# Mutating a minibinder against an Asp23/Gls24 family protein

The target is an Asp23/Gls24 family envelope stress response protein from Lachnospiraceae.

Target sequence: MDTIKIANEVVAVIAALAAMEVDGVKSMAGNITNEMIQKLSKKSLSKGVRVDVNEGRVSVVLMLNIDYNASIPKVSENVQNRVKNAIESMTDLCVLEVVVKVAGVSVA

Starting minibinder: SDDEEEEAELYALAIAIVYLLMTGPKGGVEAAKEMLKNVKDLGAIRKQLKVLRKKYRSKKKQKAIDIAEDLADEIEEEN

The predicted pose of the binder on its target:
């Protein structure tokens, strides 16, 4: 099994799940809802996540839809912290950075 | 290959299930059960949970694995 592919899959799934736990995050871009979890589409879980893994070091880019009333800087910081903590608690990888990109802002 | 990709996805899924059962307060059990219901081969996911049981040393993660095994048992009894 390709070590790089396993690391990418693990990181992407954990990052998506952790990001969606943060107040103010509406959905992953390209994966819309909690419906994603219910349908158990592994590829859908990782669609809004780009992952780079090099020698046990991880960089993650997340594309998120954020609530209209949410503070983008605060939500982004909370996402960065939650994602880093989740990946490092569940894996032996070191997270160098988490980049949050706002794909959209949801009114309702 | 497709077989190698599927095993990687099952390993990632097993970790996601453990994560939800360990740290996901709102509907974490429900989400984990839904993930398990959609797995074609529960034996394959149980294999990945055995791998994780060897890797994860904390009691919190071990308990989450126990819950995941119990959920898998419930699904097999329902089917």
């Amino acid at each position: 099994m390709d070590t790089i592919k396993i690391a990418n899959e693990v990181v992407a799934v954990i990052a998506a799940l952790a990001a969606m736990e943060v107040d103010g995050v509406k959905s992953m871009a390209g994966n819309i809802t909690n419906e994603m979890i219910q349908k158990l589409s592994k590829k859908s879980l990782s669609k809004g996540v780009r992952v780079d893994v090099n020698e046990g070091r991880v960089s993650v880019v997340l594309m998120l839809n954020i609530d209209y009333n949410a503070s983008i800087p605060k939500v982004s910081e909370n996402v960065q912290n939650r994602v880093k903590n989740a990946i490092e608690s569940m894996t032996d990888l070191c997270v160098l950075e988490v980049v949050v990109k706002v794909a959209g802002v949801s009114v309702a | 290959s497709d077989d190698e990709e599927e095993e990687a996805e099952l390993y990632a899924l097993a970790i996601a299930i453990v994560y939800l059962l360990m740290t996901g307060p709102k509907g974490g059990v429900e989400a984990a059960k839904e993930m398990l219901k959609n797995v074609k081969d529960l034996g394959a996911i149980r294999k990945q949970l055995k791998v994780l049981r060897k890797k994860y040393r904390s009691k919190k993660k071990q308990k989450a694995i126990d819950i995941a095994e119990d959920l898998a048992d419930e699904i097999e009894e329902e089917n």

All structures and outcomes here are computed predictions, and none has been tested experimentally.

## T to R at position 23

This design is superior to the start by the score and becomes the current lead. Binder T23 has no stable contact, whereas arginine reaches target E21 and forms a salt bridge. That pairing probably outweighs the nearby positive charge of target R82 and the loss of binder Y19's packing against E21.

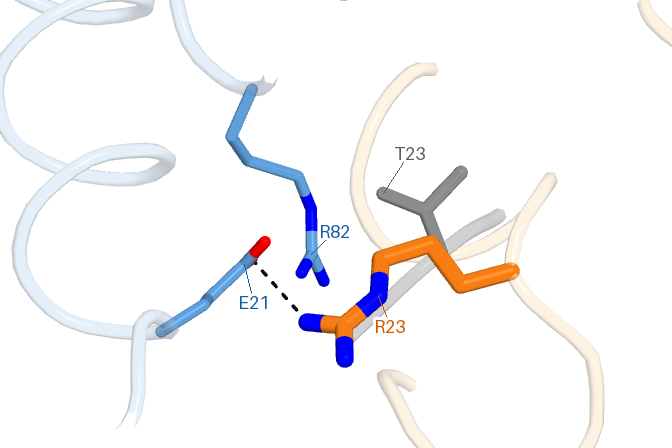
T to R at position 23 beside target E21 and R82, with the old side chain gray, the new one orange and target residues blue. The close-ups each come from a single predicted structure, whose polar contacts are dashed; the text counts only contacts that most of the models share.

## L to K at position 13, V to I at 18, E to A at 34

The three mutations are superior by the score and are carried forward. Binder positions 13, 18 and 34 keep their partners, target L40, M90 and, marginally, Q38, while binder Y19 regains target E21. Isoleucine's extra carbon may fit M90 better, but no mutation is isolated.

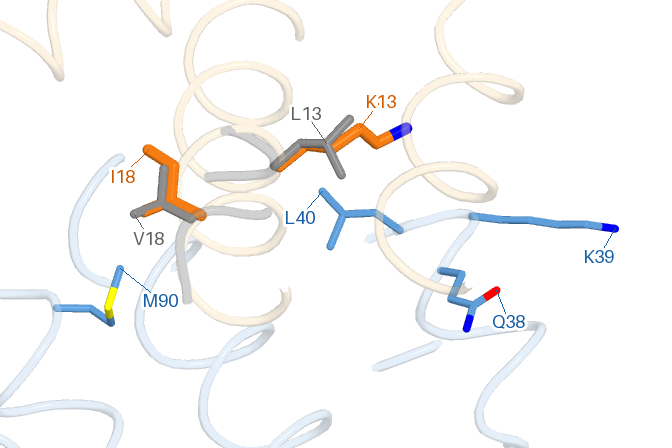
L to K at position 13 and V to I at 18, with target L40 and M90.

## A to M at position 12

By the score, methionine is inferior. Binder A12 sits against target E9 and V10; M12 meets A7 and V10 in a shifted pose. Binder K55 gains a salt bridge to target D92, but Y11 loses target V10 and Y19 loses target E21. The longer side chain seems to displace the helix.

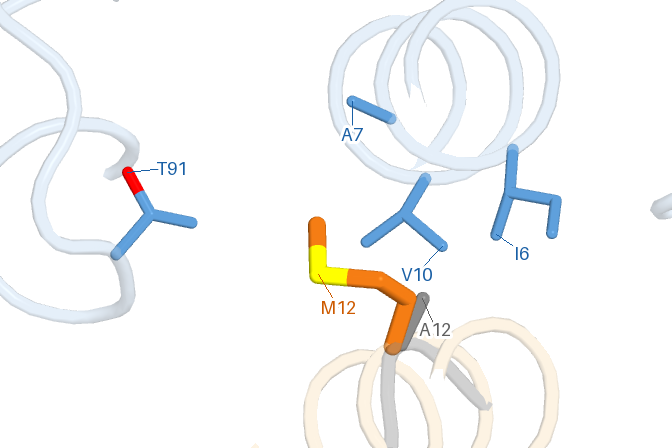
A to M at position 12, old binder overlaid on the new pose, with target A7 and V10.

## I to F at position 18, A to N at 31

This pair is far inferior by the score, and the binder cannot be placed reliably. In the current lead, I18 rests on target M90 and A31 grazes target Q38. Either larger replacement could crowd the interface.

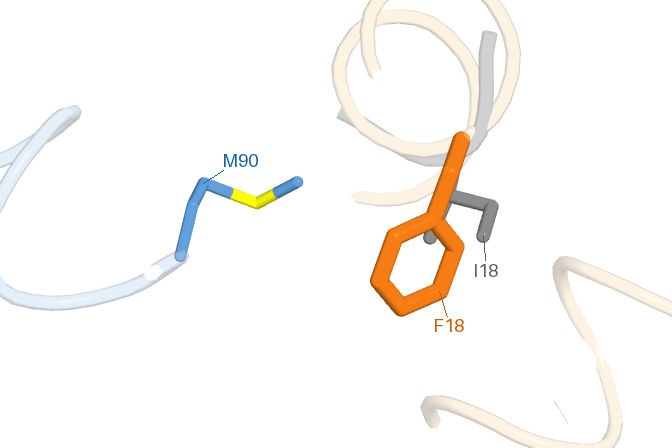
I to F at position 18, with target M90.

## A to S at position 8, K to R at 37

Here the score is superior, giving a new current lead. Binder S8 keeps alanine's packing on target I6 and adds a hydrogen bond to target E9, which also gains a backbone hydrogen bond with binder E9. Position 37 makes no lasting contact either way, so serine is the likelier contributor.

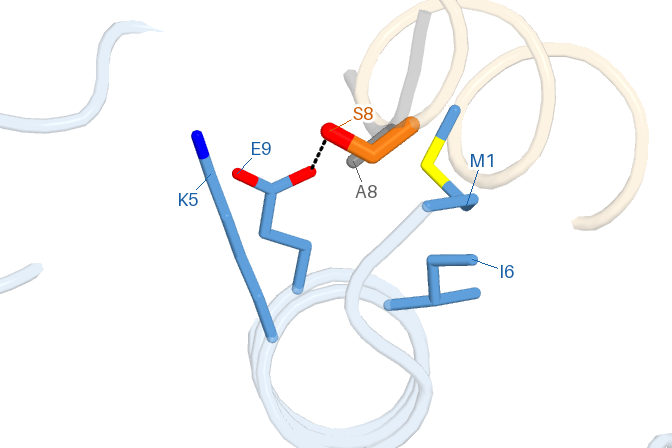
A to S at position 8, with target I6 and E9.

## E to L at position 6, E to A at 7, A to S at 12

The combination proves far inferior by the score. Binder position 6 loses its salt bridge to target K5, and position 7 leaves target M1. S12 hydrogen bonds to the backbone of target A7, but the binder's hydrogen bonds to target E9 disappear, as does S8's packing. These losses together may explain the drop.

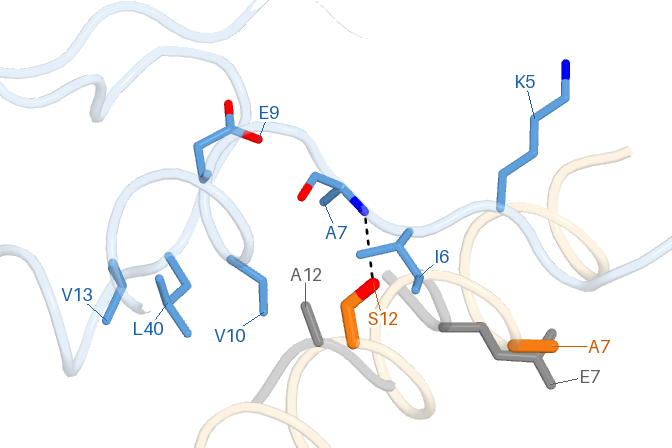
A to S at position 12 and E to A at 7, with target K5, A7 and E9.

## A to I at position 12, I to Y at 15, R to N at 23, M to I at 35

This design is also far inferior by the score. Binder I15 spans target V10, I14 and M90, while tyrosine retains only V10. N23 cannot form the salt bridge to target E21, I12 trades target V10 for V13, and I35 only brushes target Q38. Both hydrophobic packing and charge pairing suffer, so the cost may be shared.

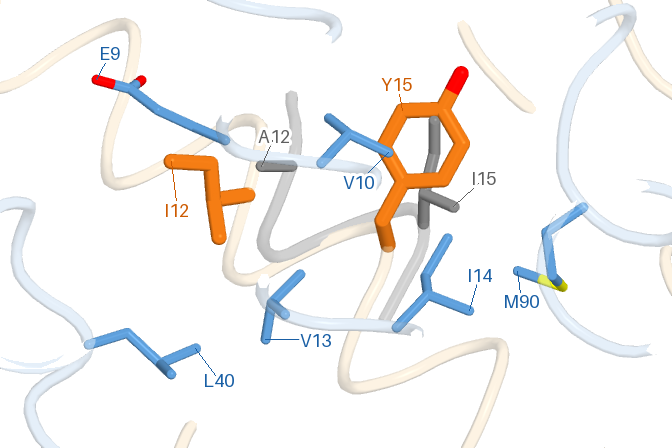
A to I at position 12 and I to Y at 15, with target V10, V13, I14 and M90.

## A to S at position 12, A to L at 16

Superior by the score, this pair becomes the current lead. Binder L16 covers target V10 as well as V13, and S12 hydrogen bonds to the backbone of target A7. The pose shifts: binder S8 exchanges target I6 and E9 for the K5 backbone, Y11 gains target I4, and L20 gains target I37. Since S12 also appeared in an inferior design, its value may depend on leucine filling this hydrophobic patch.

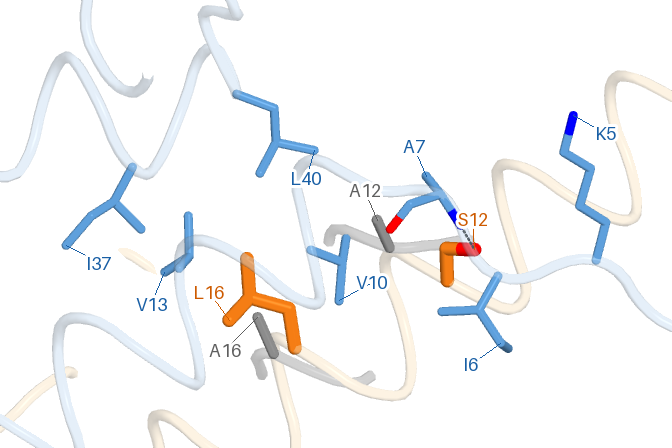
A to S at position 12 and A to L at 16, with target A7, V10 and V13.

## K to F at position 13, I to M at 15, L to F at 16, L to E at 20

The result is far inferior by the score, with no dependable model of the complex. The original binder residues touch target L40, M90, V10 with V13, and I37, respectively. Two added rings and a charge facing I37 could all disrupt this greasy surface.

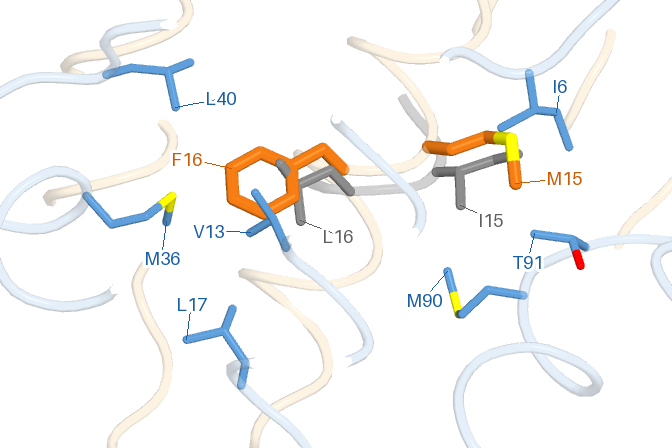
L to F at position 16 and I to M at 15, with target V13, L17 and M90.

## Y to E at position 11

Glutamate is inferior by the score. Binder Y11 lies across target I4 and I6, while E11 holds neither, and binder S8 and L20 lose contacts too. These isoleucines appear to favor a broad ring over a short, charged group.

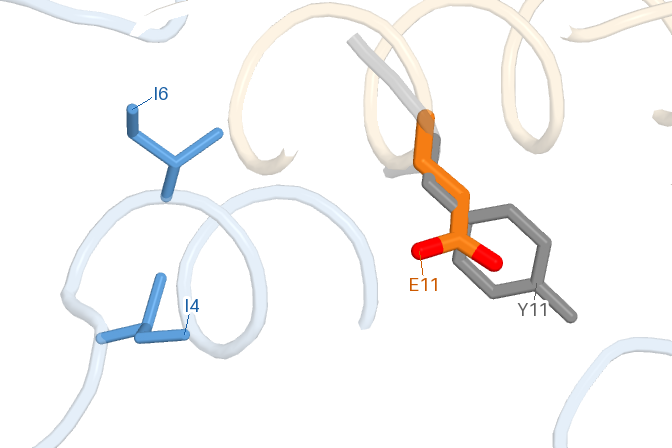
Y to E at position 11, with target I4 and I6.

## S to W at position 12, K to P at 13, Y to V at 19

Together these are far inferior by the score. Binder W12 reaches target V11 and T91 but sacrifices serine's hydrogen bond, and V19 falls short of target L17 and A86. P13 moves from target L40 to I6, and proline may distort the helix. In the altered pose, binder Y11 loses both target isoleucines.

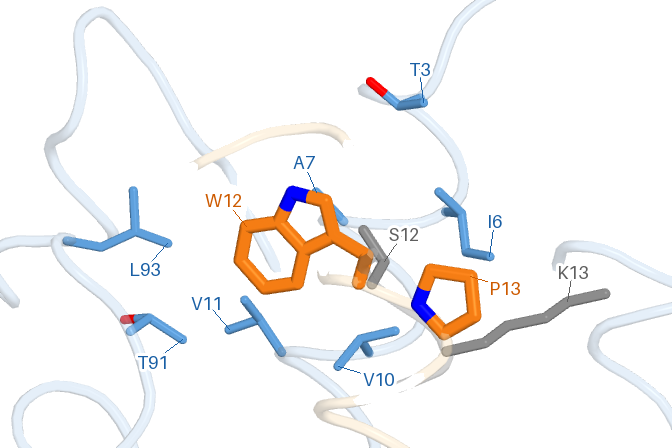
S to W at position 12 and K to P at 13, with target I6, A7, V10 and T91.

## L to M at position 20, A to I at 34, M to I at 35

The score marks this design as inferior. Binder M20 adds target L17 to its I37 contact, I34 moves from target Q38 to N34, and I35 settles on target I37. The contacts offer no clear explanation.

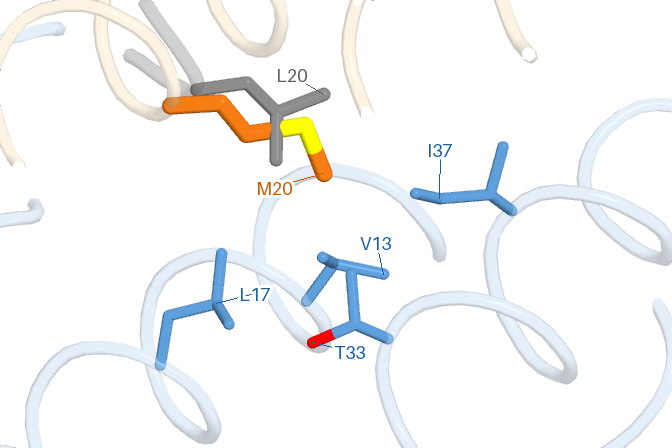
L to M at position 20, with target L17 and I37.

## L to W at position 16, K to Y at 55, Y to I at 56, K to E at 61

These mutations are far inferior by the score and leave the binding mode uncertain. Tryptophan may be too bulky for target V10 and V13. The others replace binder side chains that pair with target D92 and hydrogen bond to the backbones of target M90 and S89.

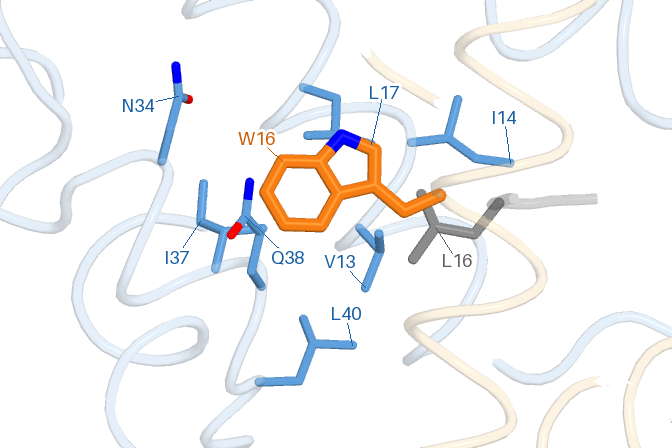
L to W at position 16, with target V13, I14 and L17.

## Y to H at position 19, M to A at 22

By the score, this pair is far inferior. Binder H19 keeps target I14 and M90 but loses L17 and A86, while A22 gives up methionine's contact with M90. Smaller side chains probably leave this hydrophobic patch underfilled.

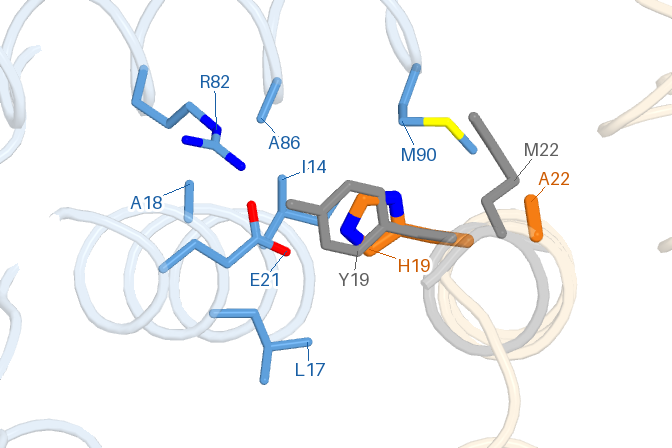
Y to H at position 19 and M to A at 22, with target I14, L17, A86 and M90.

## Y to L at position 11, S to A at 12

The design comes out far inferior by the score. Binder L11 fails to hold target I4 and I6, suggesting that hydrophobicity alone cannot replace tyrosine's shape and reach. A12 keeps target V10 but lacks the hydroxyl that bonds to the target A7 backbone.

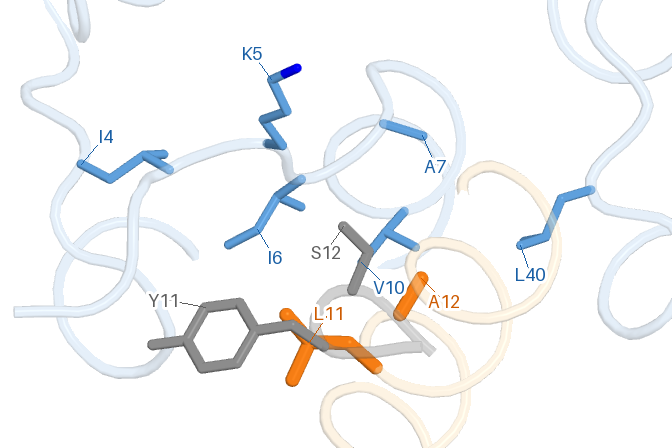
S to A at position 12 and Y to L at 11, with target I4, I6, A7 and V10.

## E to A at position 7

The score is essentially unchanged, and the current lead stays. Neither binder residue engages the target consistently in this pose, which would explain the tolerance.

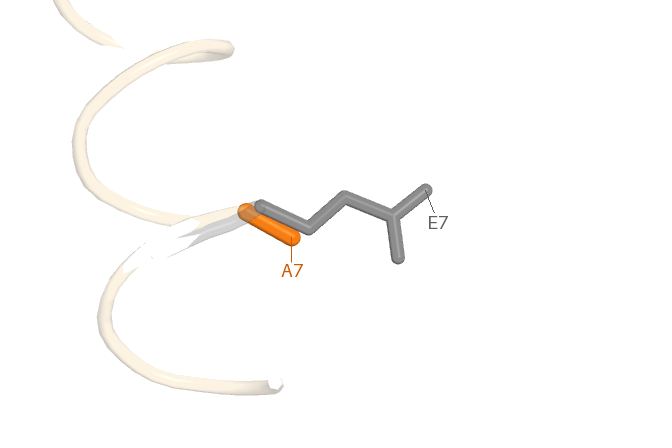
E to A at position 7, with no target residue close enough to draw.

## L to D at position 16, I to Y at 18, R to I at 23

This set is far inferior by the score, and no trustworthy pose emerges. Binder D16 would put a charge against target V10 and V13, Y18 may crowd target M90, and I23 cannot pair with target E21.

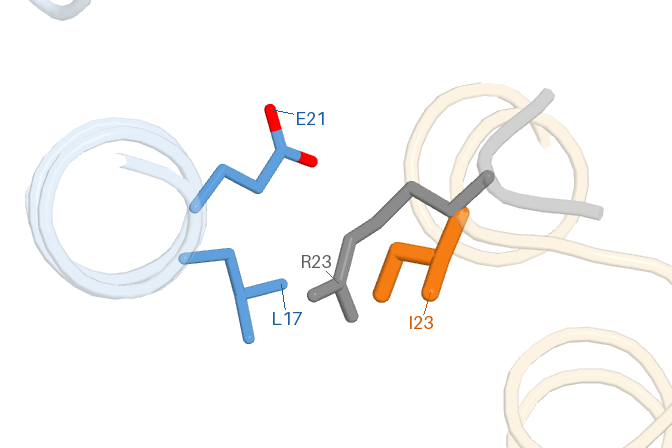
R to I at position 23, overlaid on the earlier design's pose, with target L17 and E21.

## M to G at position 22, V to A at 29, A to G at 34, A to V at 72

This design is superior by the score and becomes the current lead. Binder G22 releases target M90, G34 scarcely meets target Q38, and positions 29 and 72 stay out of contact. Elsewhere some contacts go, but binder K26 gains a salt bridge to target E21 and E30 hydrogen bonds to target N34. Smaller residues may let this region settle closer. With M22 dispensable here, histidine at 19 looks the likelier cause of that earlier drop.

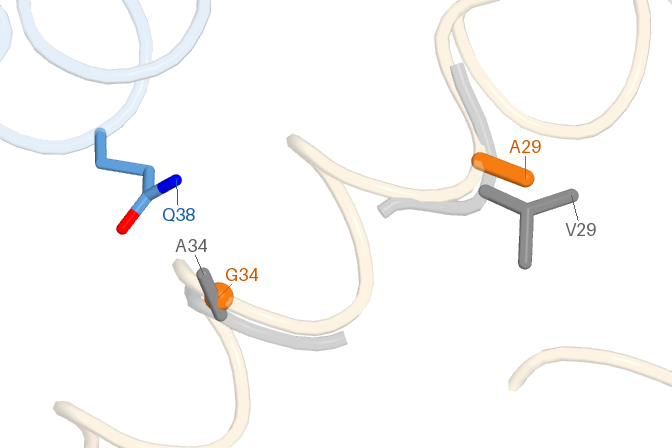
A to G at position 34 and V to A at 29, with target Q38.

## The final design and what the predictions favor

That last design is the best overall, far superior to the start by the score, with a confidently predicted interface.

Final sequence: SDDEEEESELYSKAILIIYLLGRGPKGGAEAAKGMLRNVKDLGAIRKQLKVLRKKYRSKKKQKAIDIAEDLVDEIEEEN

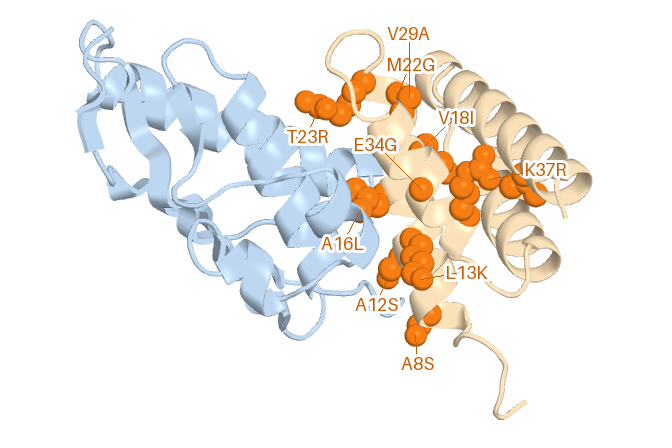
The final complex, target pale blue and binder pale orange, with side chains that differ from the start as orange spheres.

The predictions favor a first binder helix that covers the target's hydrophobic surface: tyrosine at 11 for target I4 and I6, leucine at 16 for V10 and V13, isoleucines at 15 and 18 for M90, and tyrosine at 19 for I14, L17 and M90. Position 12 suits a small residue, with serine bonding to the target A7 backbone.

Around this core, they favor positive side chains at binder 23 and 26 for target E21 and at 55 for target D92, with hydrogen bond donors at 56 and 61 for the target M90 and S89 backbones.

Avoid bulk at binder position 12 and loss of the tyrosine at 11. Aromatics at 15, 16 or 18, acids at 16 or 20, proline at 13 and smaller residues at 19 also look unfavorable, though each was tried only alongside other mutations.